# Refining a minibinder against an archaeal VapC ribonuclease

The binder covers a mostly helical surface of its target, the archaeal ribonuclease VapC. Leucines and valines form a hydrophobic patch there, bordered by arginines, glutamates and asparagines. The 83-residue minibinder lays its first helix across this surface, with further contacts from its second.

Target sequence: MASRYLLDASALYPLVLRLRENILAYTGLFAALDLTVYEVGNVIWKEYRRGRVRDPLVVARLFQEILGNVQVLRLQAHLREVVELATSENLTFYDASYLYAARAHGMKLVTEDNDLQRFPESISIEQLLRELELQV

Starting binder sequence: NEDEKDDFLYLRQRVALKLYLRYKQKIEAIKKKGVLSEEDKKDLKYYEKKLESIEESFKEIKKELGGGMSDEEFIEKSIKELR

In silico complex, binder last:
Amino acid sequence: MASRYLLDASALYPLVLRLRENILAYTGLFAALDLTVYEVGNVIWKEYRRGRVRDPLVVARLFQEILGNVQVLRLQAHLREVVELATSENLTFYDASYLYAARAHGMKLVTEDNDLQRFPESISIEQLLRELELQV
Amino acid sequence: NEDEKDDFLYLRQRVALKLYLRYKQKIEAIKKKGVLSEEDKKDLKYYEKKLESIEESFKEIKKELGGGMSDEEFIEKSIKELR
């Protein structure tokens, strides 16, 4: 089955905490960007600095193993198109990368980012969880 | 038992165990084909490498949770505890 949901880090990190190991039943439906890896790494680092994560290497290995089971999309050949989308929609390049990838692949974008939630491709984590319950 | 308060370590253990079982099942299914296509050979190598990585992950987790039992005993005990 092809991936149906593109996740950014604002969705992936809390989704892992909410579903725990059960997320593995759904990873075949998920995609991420290569950018998502860097974003998750930064979330882990920030959570460590804030004292919410005591052992960041344990968390890094956890997400590395989960991300090894999702489709990772690359945008290298589409820099011009992503910049065009960013400027026309007044998004950061990073937010536009997610919106572009979701549109190009016909995916729903799962995000908690307010700047992205205004687009019809975007759904929240709560909407995703509702959809996954209907599919299981 | 010092790590009983570190929920991420236990979550990592649970994820690693599910992946261990998944990769073993994938490997077994490919080997049952008998005659392997080039894509089958590529997939087999991929899953065998993934299984090696997960086995390394269990060694790390065992250092924190397992108390002196063998690697194989730790994996088998983890399987029983999650069922």

All structures and binding effects here are computed predictions, presumably reasonable but not measured. Residues belong to the binder unless marked as the target's, and each variant is built from and compared with the best design so far.

## 1. Asparagine in place of Val15

Val15, in the first helix, rests against target Glu21, Leu24 and Leu62. Asparagine here yields a binder predicted to grip the target far less firmly. No reliable pose emerges, so the new contacts are unknown. Burying a polar amide between two leucines is probably costly, and valine stays.

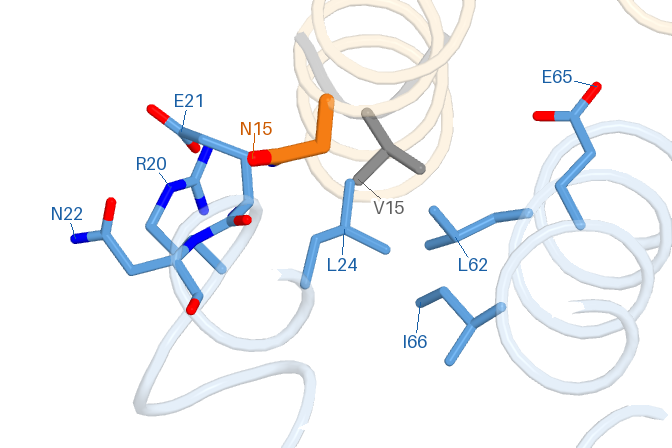
Asparagine (orange) in place of Val15 (gray), overlaid on the earlier pose, with target residues including Glu21, Leu24 and Leu62 in blue. Here and below, any dashes link polar atoms that lie close in one sampled model; a bond that most other predictions lack is treated as absent in the text.

## 2. Aspartate in place of Leu11

Leu11, one turn earlier, lies against target Arg20 and Leu62. According to the model, aspartate probably lowers affinity. Asp11 forms a salt bridge with target Arg20, but Asp7 loses its own, and both position 11 and Phe8 lose contact with target Leu62. The new charge also sits near target Glu21. Repulsion and lost packing likely outweigh the new pairing, so leucine stays.

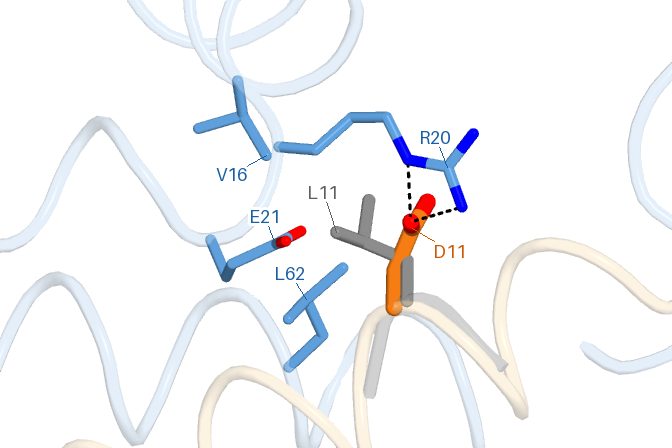
Aspartate in place of Leu11, with target Val16, Arg20, Glu21 and Leu62.

## 3. Phenylalanine in place of Tyr46

Tyr46, in the second helix, only grazes target Gly68. The predicted effect of phenylalanine on binding is negligible. Phe46 makes no lasting target contact, which suggests that the hydroxyl contributes little. The change is not kept.

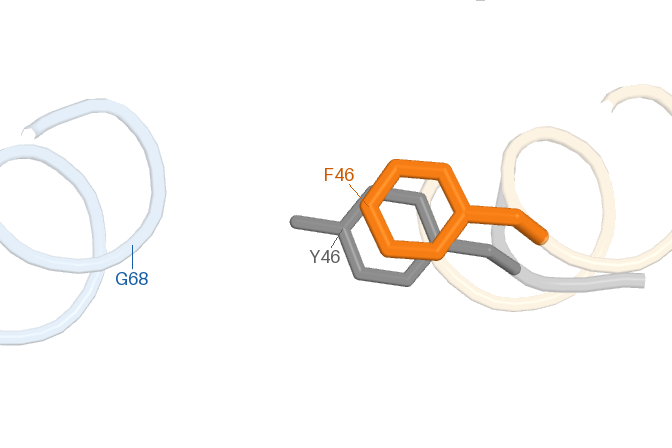
Phenylalanine in place of Tyr46, with target Gly68.

## 4. Isoleucine in place of Asp7

Asp7, in the first helix, forms a salt bridge with target Arg20. The isoleucine variant is predicted to bind worse. Ile7 merely brushes the arginine and cannot pair with its charge, which probably explains the loss. Aspartate stays.

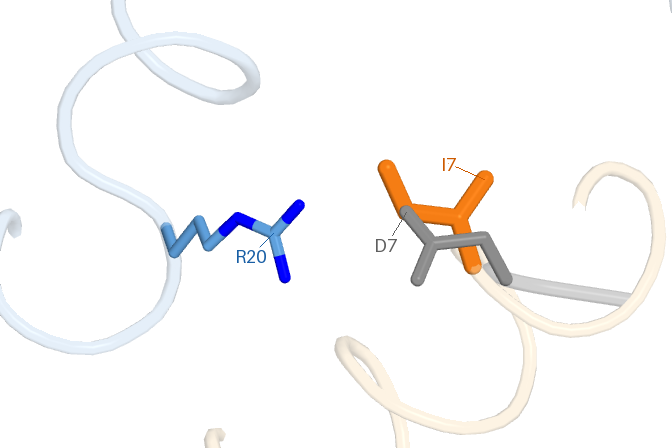
Isoleucine in place of Asp7, with target Arg20.

## 5. Tyrosine in place of Asp6 and glutamine in place of Phe8

Asp6 is a loop residue without a stable target contact, while Phe8, in the first helix, nestles against target Leu17, Val59 and Leu62. The double variant shows poorer predicted binding and is set aside. Tyr6 remains unengaged, and Gln8 keeps only target Val59. Lost hydrophobic packing is a plausible cause, although the two changes cannot be separated.

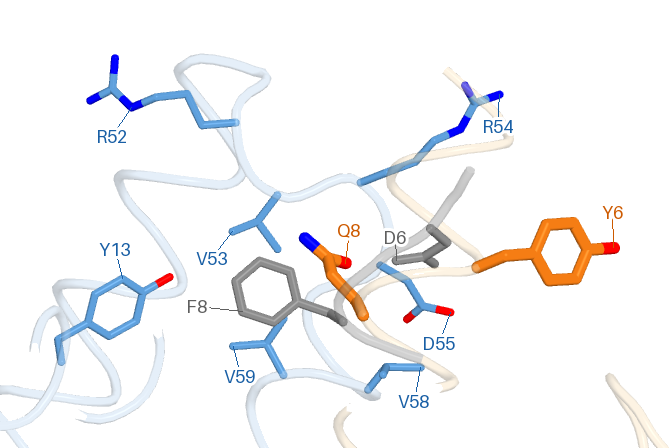
Glutamine in place of Phe8 and tyrosine in place of Asp6, with target residues including Val53, Val58 and Val59.

## 6. Glycine in place of Glu4

Glu4, in the loop before the first helix, has no consistent contact with the target. Glycine yields a binder expected to grip more firmly. Gly4 lightly touches target Arg54, and Ser57 gains a hydrogen bond to target Arg61, although Phe8 loses contact with target Leu62. A more flexible loop may let the binder settle differently. This variant becomes the best design so far.

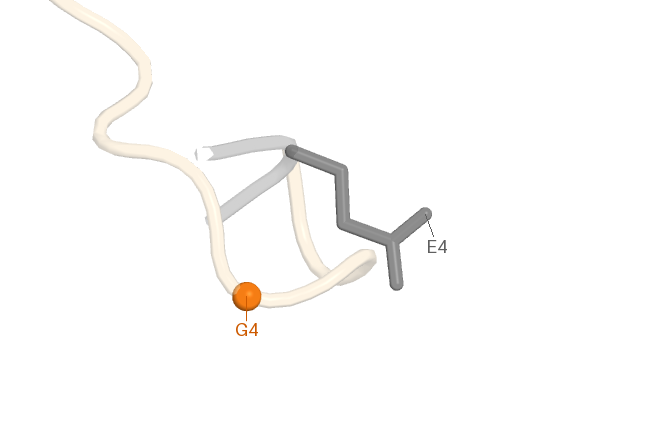
Glycine in place of Glu4, with the earlier binder overlaid on the new pose and no target residue near enough to draw.

## 7. Arginine in place of Lys49

Lys49, in the second helix, makes no sustained target contact. In the model, arginine probably leaves affinity about the same. It retains the positive charge and likewise finds no partner, so the interface presumably feels little difference. Lysine stays.

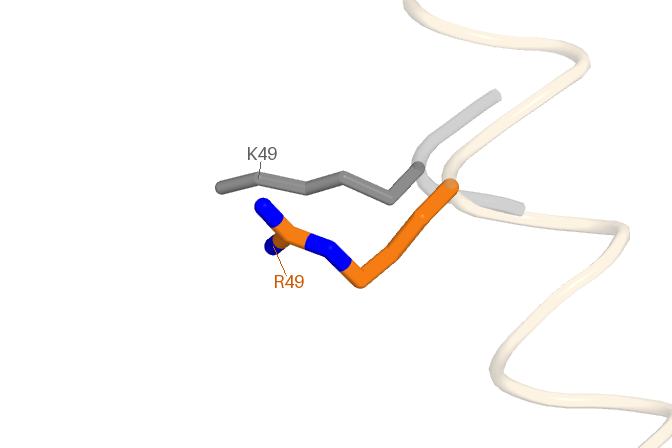
Arginine in place of Lys49, with no target residue near enough to draw.

## 8. Lysine in place of Leu36

Leu36 sits in a loop and has no regular target partner. The computed change in binding with lysine is essentially nil. Lys36 also stays free of the target, which likely explains the tolerance. Elsewhere, Arg22 gains packing against target Leu24 without evident benefit. The change is not kept.

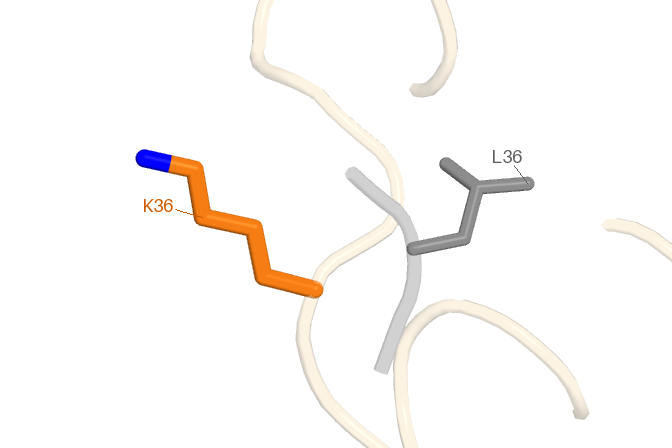
Lysine in place of Leu36, with no target residue within drawing distance.

## 9. Methionine in place of Phe8

In the best design so far, Phe8 contacts target Leu17, Val53 and Val59. The methionine variant is predicted to bind about as well. Met8 keeps target Leu17 and Val59, while Ser57 loses its hydrogen bond to target Arg61. A sizeable hydrophobic side chain seems sufficient here, even without a ring. Phenylalanine is retained.

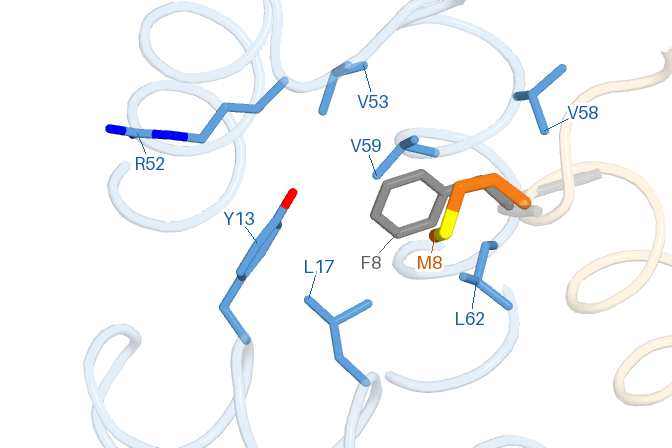
Methionine in place of Phe8, with target residues including Leu17, Val53 and Val59.

## 10. Histidine in place of Lys5

Lys5, in the opening loop, has no persistent target contact. The histidine variant shows poorer modelled binding. His5 packs against target Arg54 and hydrogen bonds to it, while Ser57 loses its bond to target Arg61. That same bond disappears without penalty in variant 9, so the contacts do not explain this result. Lysine stays.

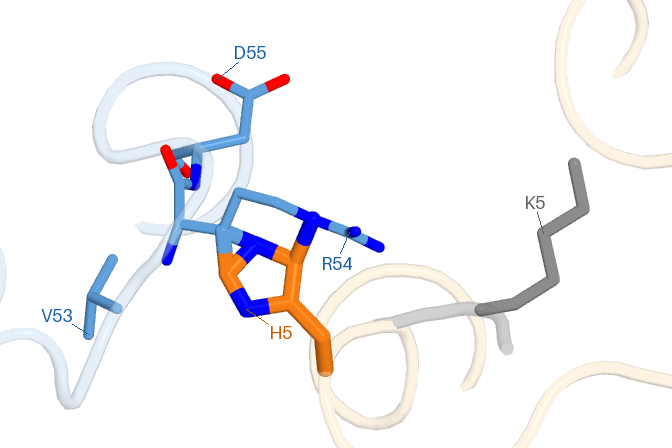
Histidine in place of Lys5, with the earlier binder overlaid on the new pose, beside target Val53, Arg54 and Asp55.

## 11. Glutamate in place of Asp7 and threonine in place of Ile54

Asp7 pairs with target Arg20, and Ile54, in the second helix, leans on target Glu65. Together the changes yield a binder predicted to hold less firmly. Glu7 preserves the salt bridge, but Thr54 loses its target contact, and Ser57 no longer bonds to target Arg61. Threonine may support the second helix less well, though the longer glutamate could also carry a cost. Neither is kept.

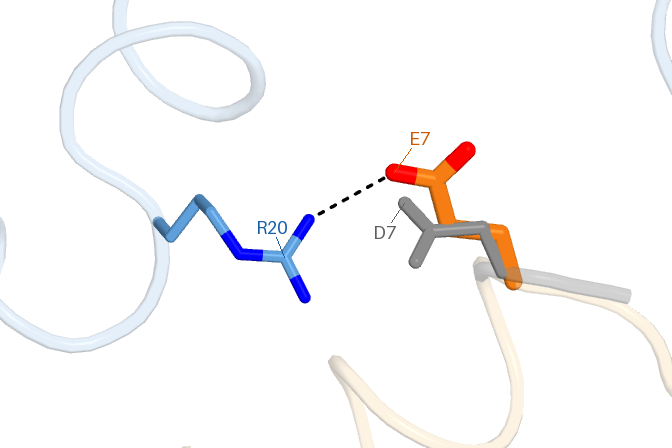
Glutamate in place of Asp7, with target Arg20.

## 12. Valine in place of Ala16 and phenylalanine in place of Tyr23

Both positions lie in the first helix, where Ala16 just reaches target Glu65 and Tyr23 hydrogen bonds to target Asn69. According to the model, the pair probably boosts affinity.

Val16 now packs against target Glu65, and Arg12 gives up target Val58 to gain packing and a salt bridge with that glutamate. Phe23 only skims target Asn69, to which Arg22 also loses its hydrogen bond. Ile54 loses contact with target Glu65, while Glu60 comes near its like charge. The gains by Val16 and Arg12 may outweigh these costs, but neither change can be credited alone. Both are carried forward with Gly4.

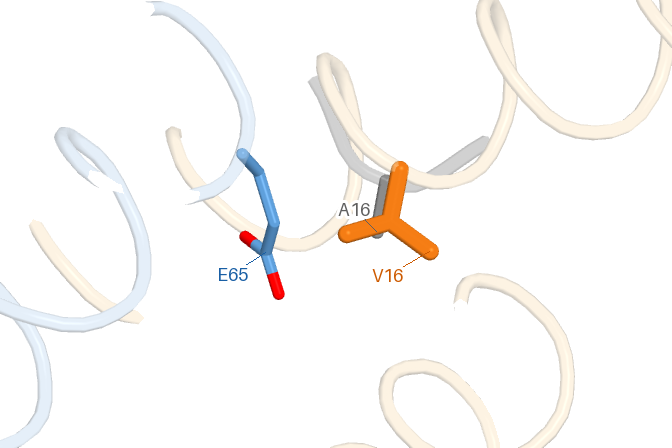
Valine in place of Ala16, with target Glu65.

## 13. Alanine in place of Val16 and aspartate in place of Glu60

Val16 rests on target Glu65. Glu60, in the second helix, lies near that glutamate and forms a salt bridge with target Arg61. The computed result of the two changes is a large decrease in binding. Ala16 scarcely reaches target Glu65, Arg12 loses its packing and salt bridge there, and Asp60 has no stable partner. Shortening both side chains appears to undo two charge pairs, with each change's share unknown. Neither is kept.

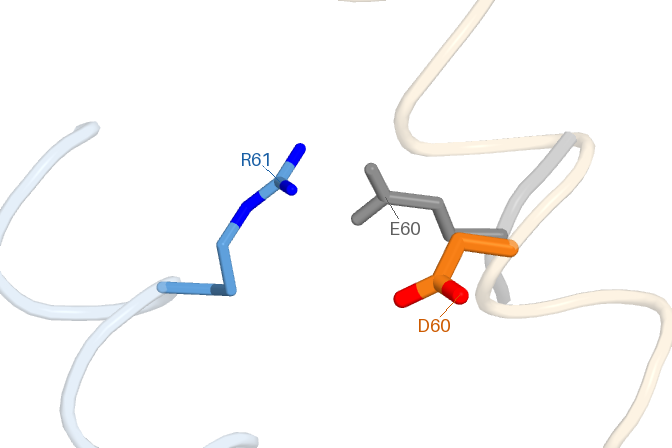
Aspartate in place of Glu60, with target Arg61.

## 14. Phenylalanine in place of Asp7 and methionine in place of Lys50

Asp7 pairs with target Arg20, while Lys50, in the second helix, now hydrogen bonds to the backbone of target Gly68. This variant is predicted to bind far worse and is dropped. Its pose is too uncertain to assign contacts. Neither nonpolar replacement can reproduce the original polar interaction, so the binder may lose two anchors at once.

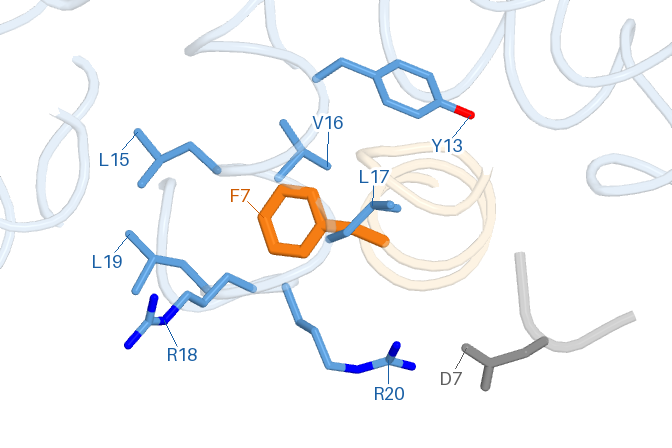
Phenylalanine in place of Asp7, overlaid on the earlier pose, with target residues including Val16, Leu17 and Arg20.

## 15. Aspartate in place of Gly4 and threonine in place of Phe23

Gly4 and Phe23 make glancing contacts with target Arg54 and Asn69, respectively. The variant shows much poorer predicted binding. Neither new residue holds a target contact, Val16 parts from target Glu65, and Lys50 loses its bond to target Gly68. Phe8 regains target Leu62 and Glu60 moves clear of target Glu65, evidently without compensating. Either change might disturb how the helices sit, and neither is kept.

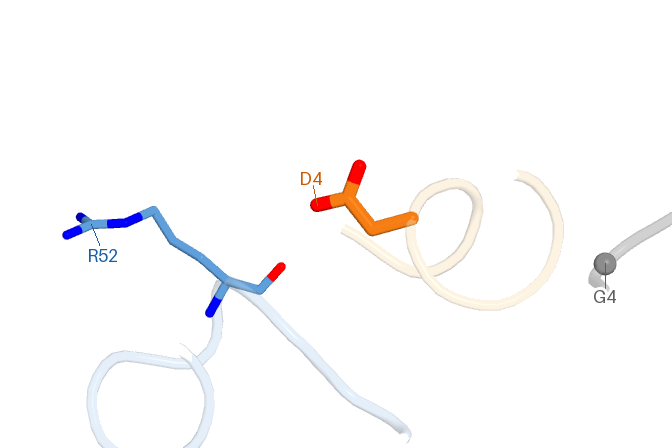
Aspartate in place of Gly4, with the earlier binder overlaid on the new pose, near target Arg52.

## 16. Aspartate in place of Leu11 and serine in place of Phe23

Leu11 lies against target Arg20 and Leu62, and Phe23 brushes target Asn69. These changes yield a binder expected to grip far less firmly. Asp11 again takes over Asp7's salt bridge, loses target Leu62 and approaches target Glu21. Ser23 has no lasting contact, and the hydrogen bonds from Lys50 to target Gly68 and Ser57 to target Arg61 disappear. The loss exceeds that in variant 2, hinting at an added cost from serine, although the parent designs differ. Neither change is kept.

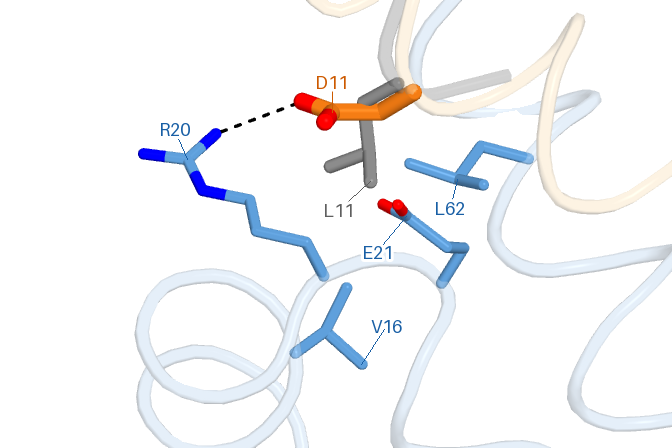
Aspartate in place of Leu11, with target Val16, Arg20, Glu21 and Leu62.

## What this target wants from a binder

The best design overall is variant 12, which carries Gly4, Val16 and Phe23. It has a confidently modelled interface and is predicted to bind far better than the starting design.

Final binder sequence: NEDGKDDFLYLRQRVVLKLYLRFKQKIEAIKKKGVLSEEDKKDLKYYEKKLESIEESFKEIKKELGGGMSDEEFIEKSIKELR

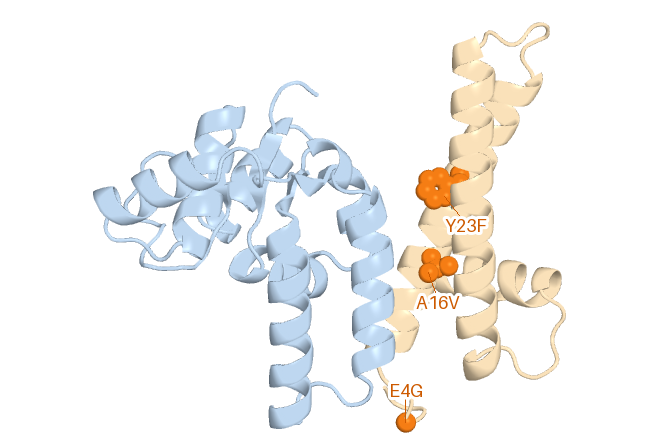
The final complex, with the target in pale blue, the binder in pale orange and side chains that differ from the start as orange spheres.

The predictions favor a hydrophobic face on the first helix, where Phe8, Leu11, Val15 and Leu19 cover target Leu17, Leu24, Val59 and Leu62. Methionine serves about as well at position 8. They also favor glycine at position 4, and Val16 together with Phe23.

Around this face, the favored design matches charges: Asp7 with target Arg20, Arg14 with target Glu21, Arg12 with target Glu65, and Glu60 with target Arg61. Lys50 and Ser57 add hydrogen bonds from the second helix. Of these polar positions, only Asp7 is tested alone. The changes tried at peripheral positions 36, 46 and 49 make little predicted difference.

The predictions argue against polar or charged replacements in the hydrophobic face, especially at position 15, against removing the acid at position 7, and against histidine at position 5. Smaller side chains at positions 16, 23, 54 and 60 also warrant caution, although that evidence comes only from paired changes.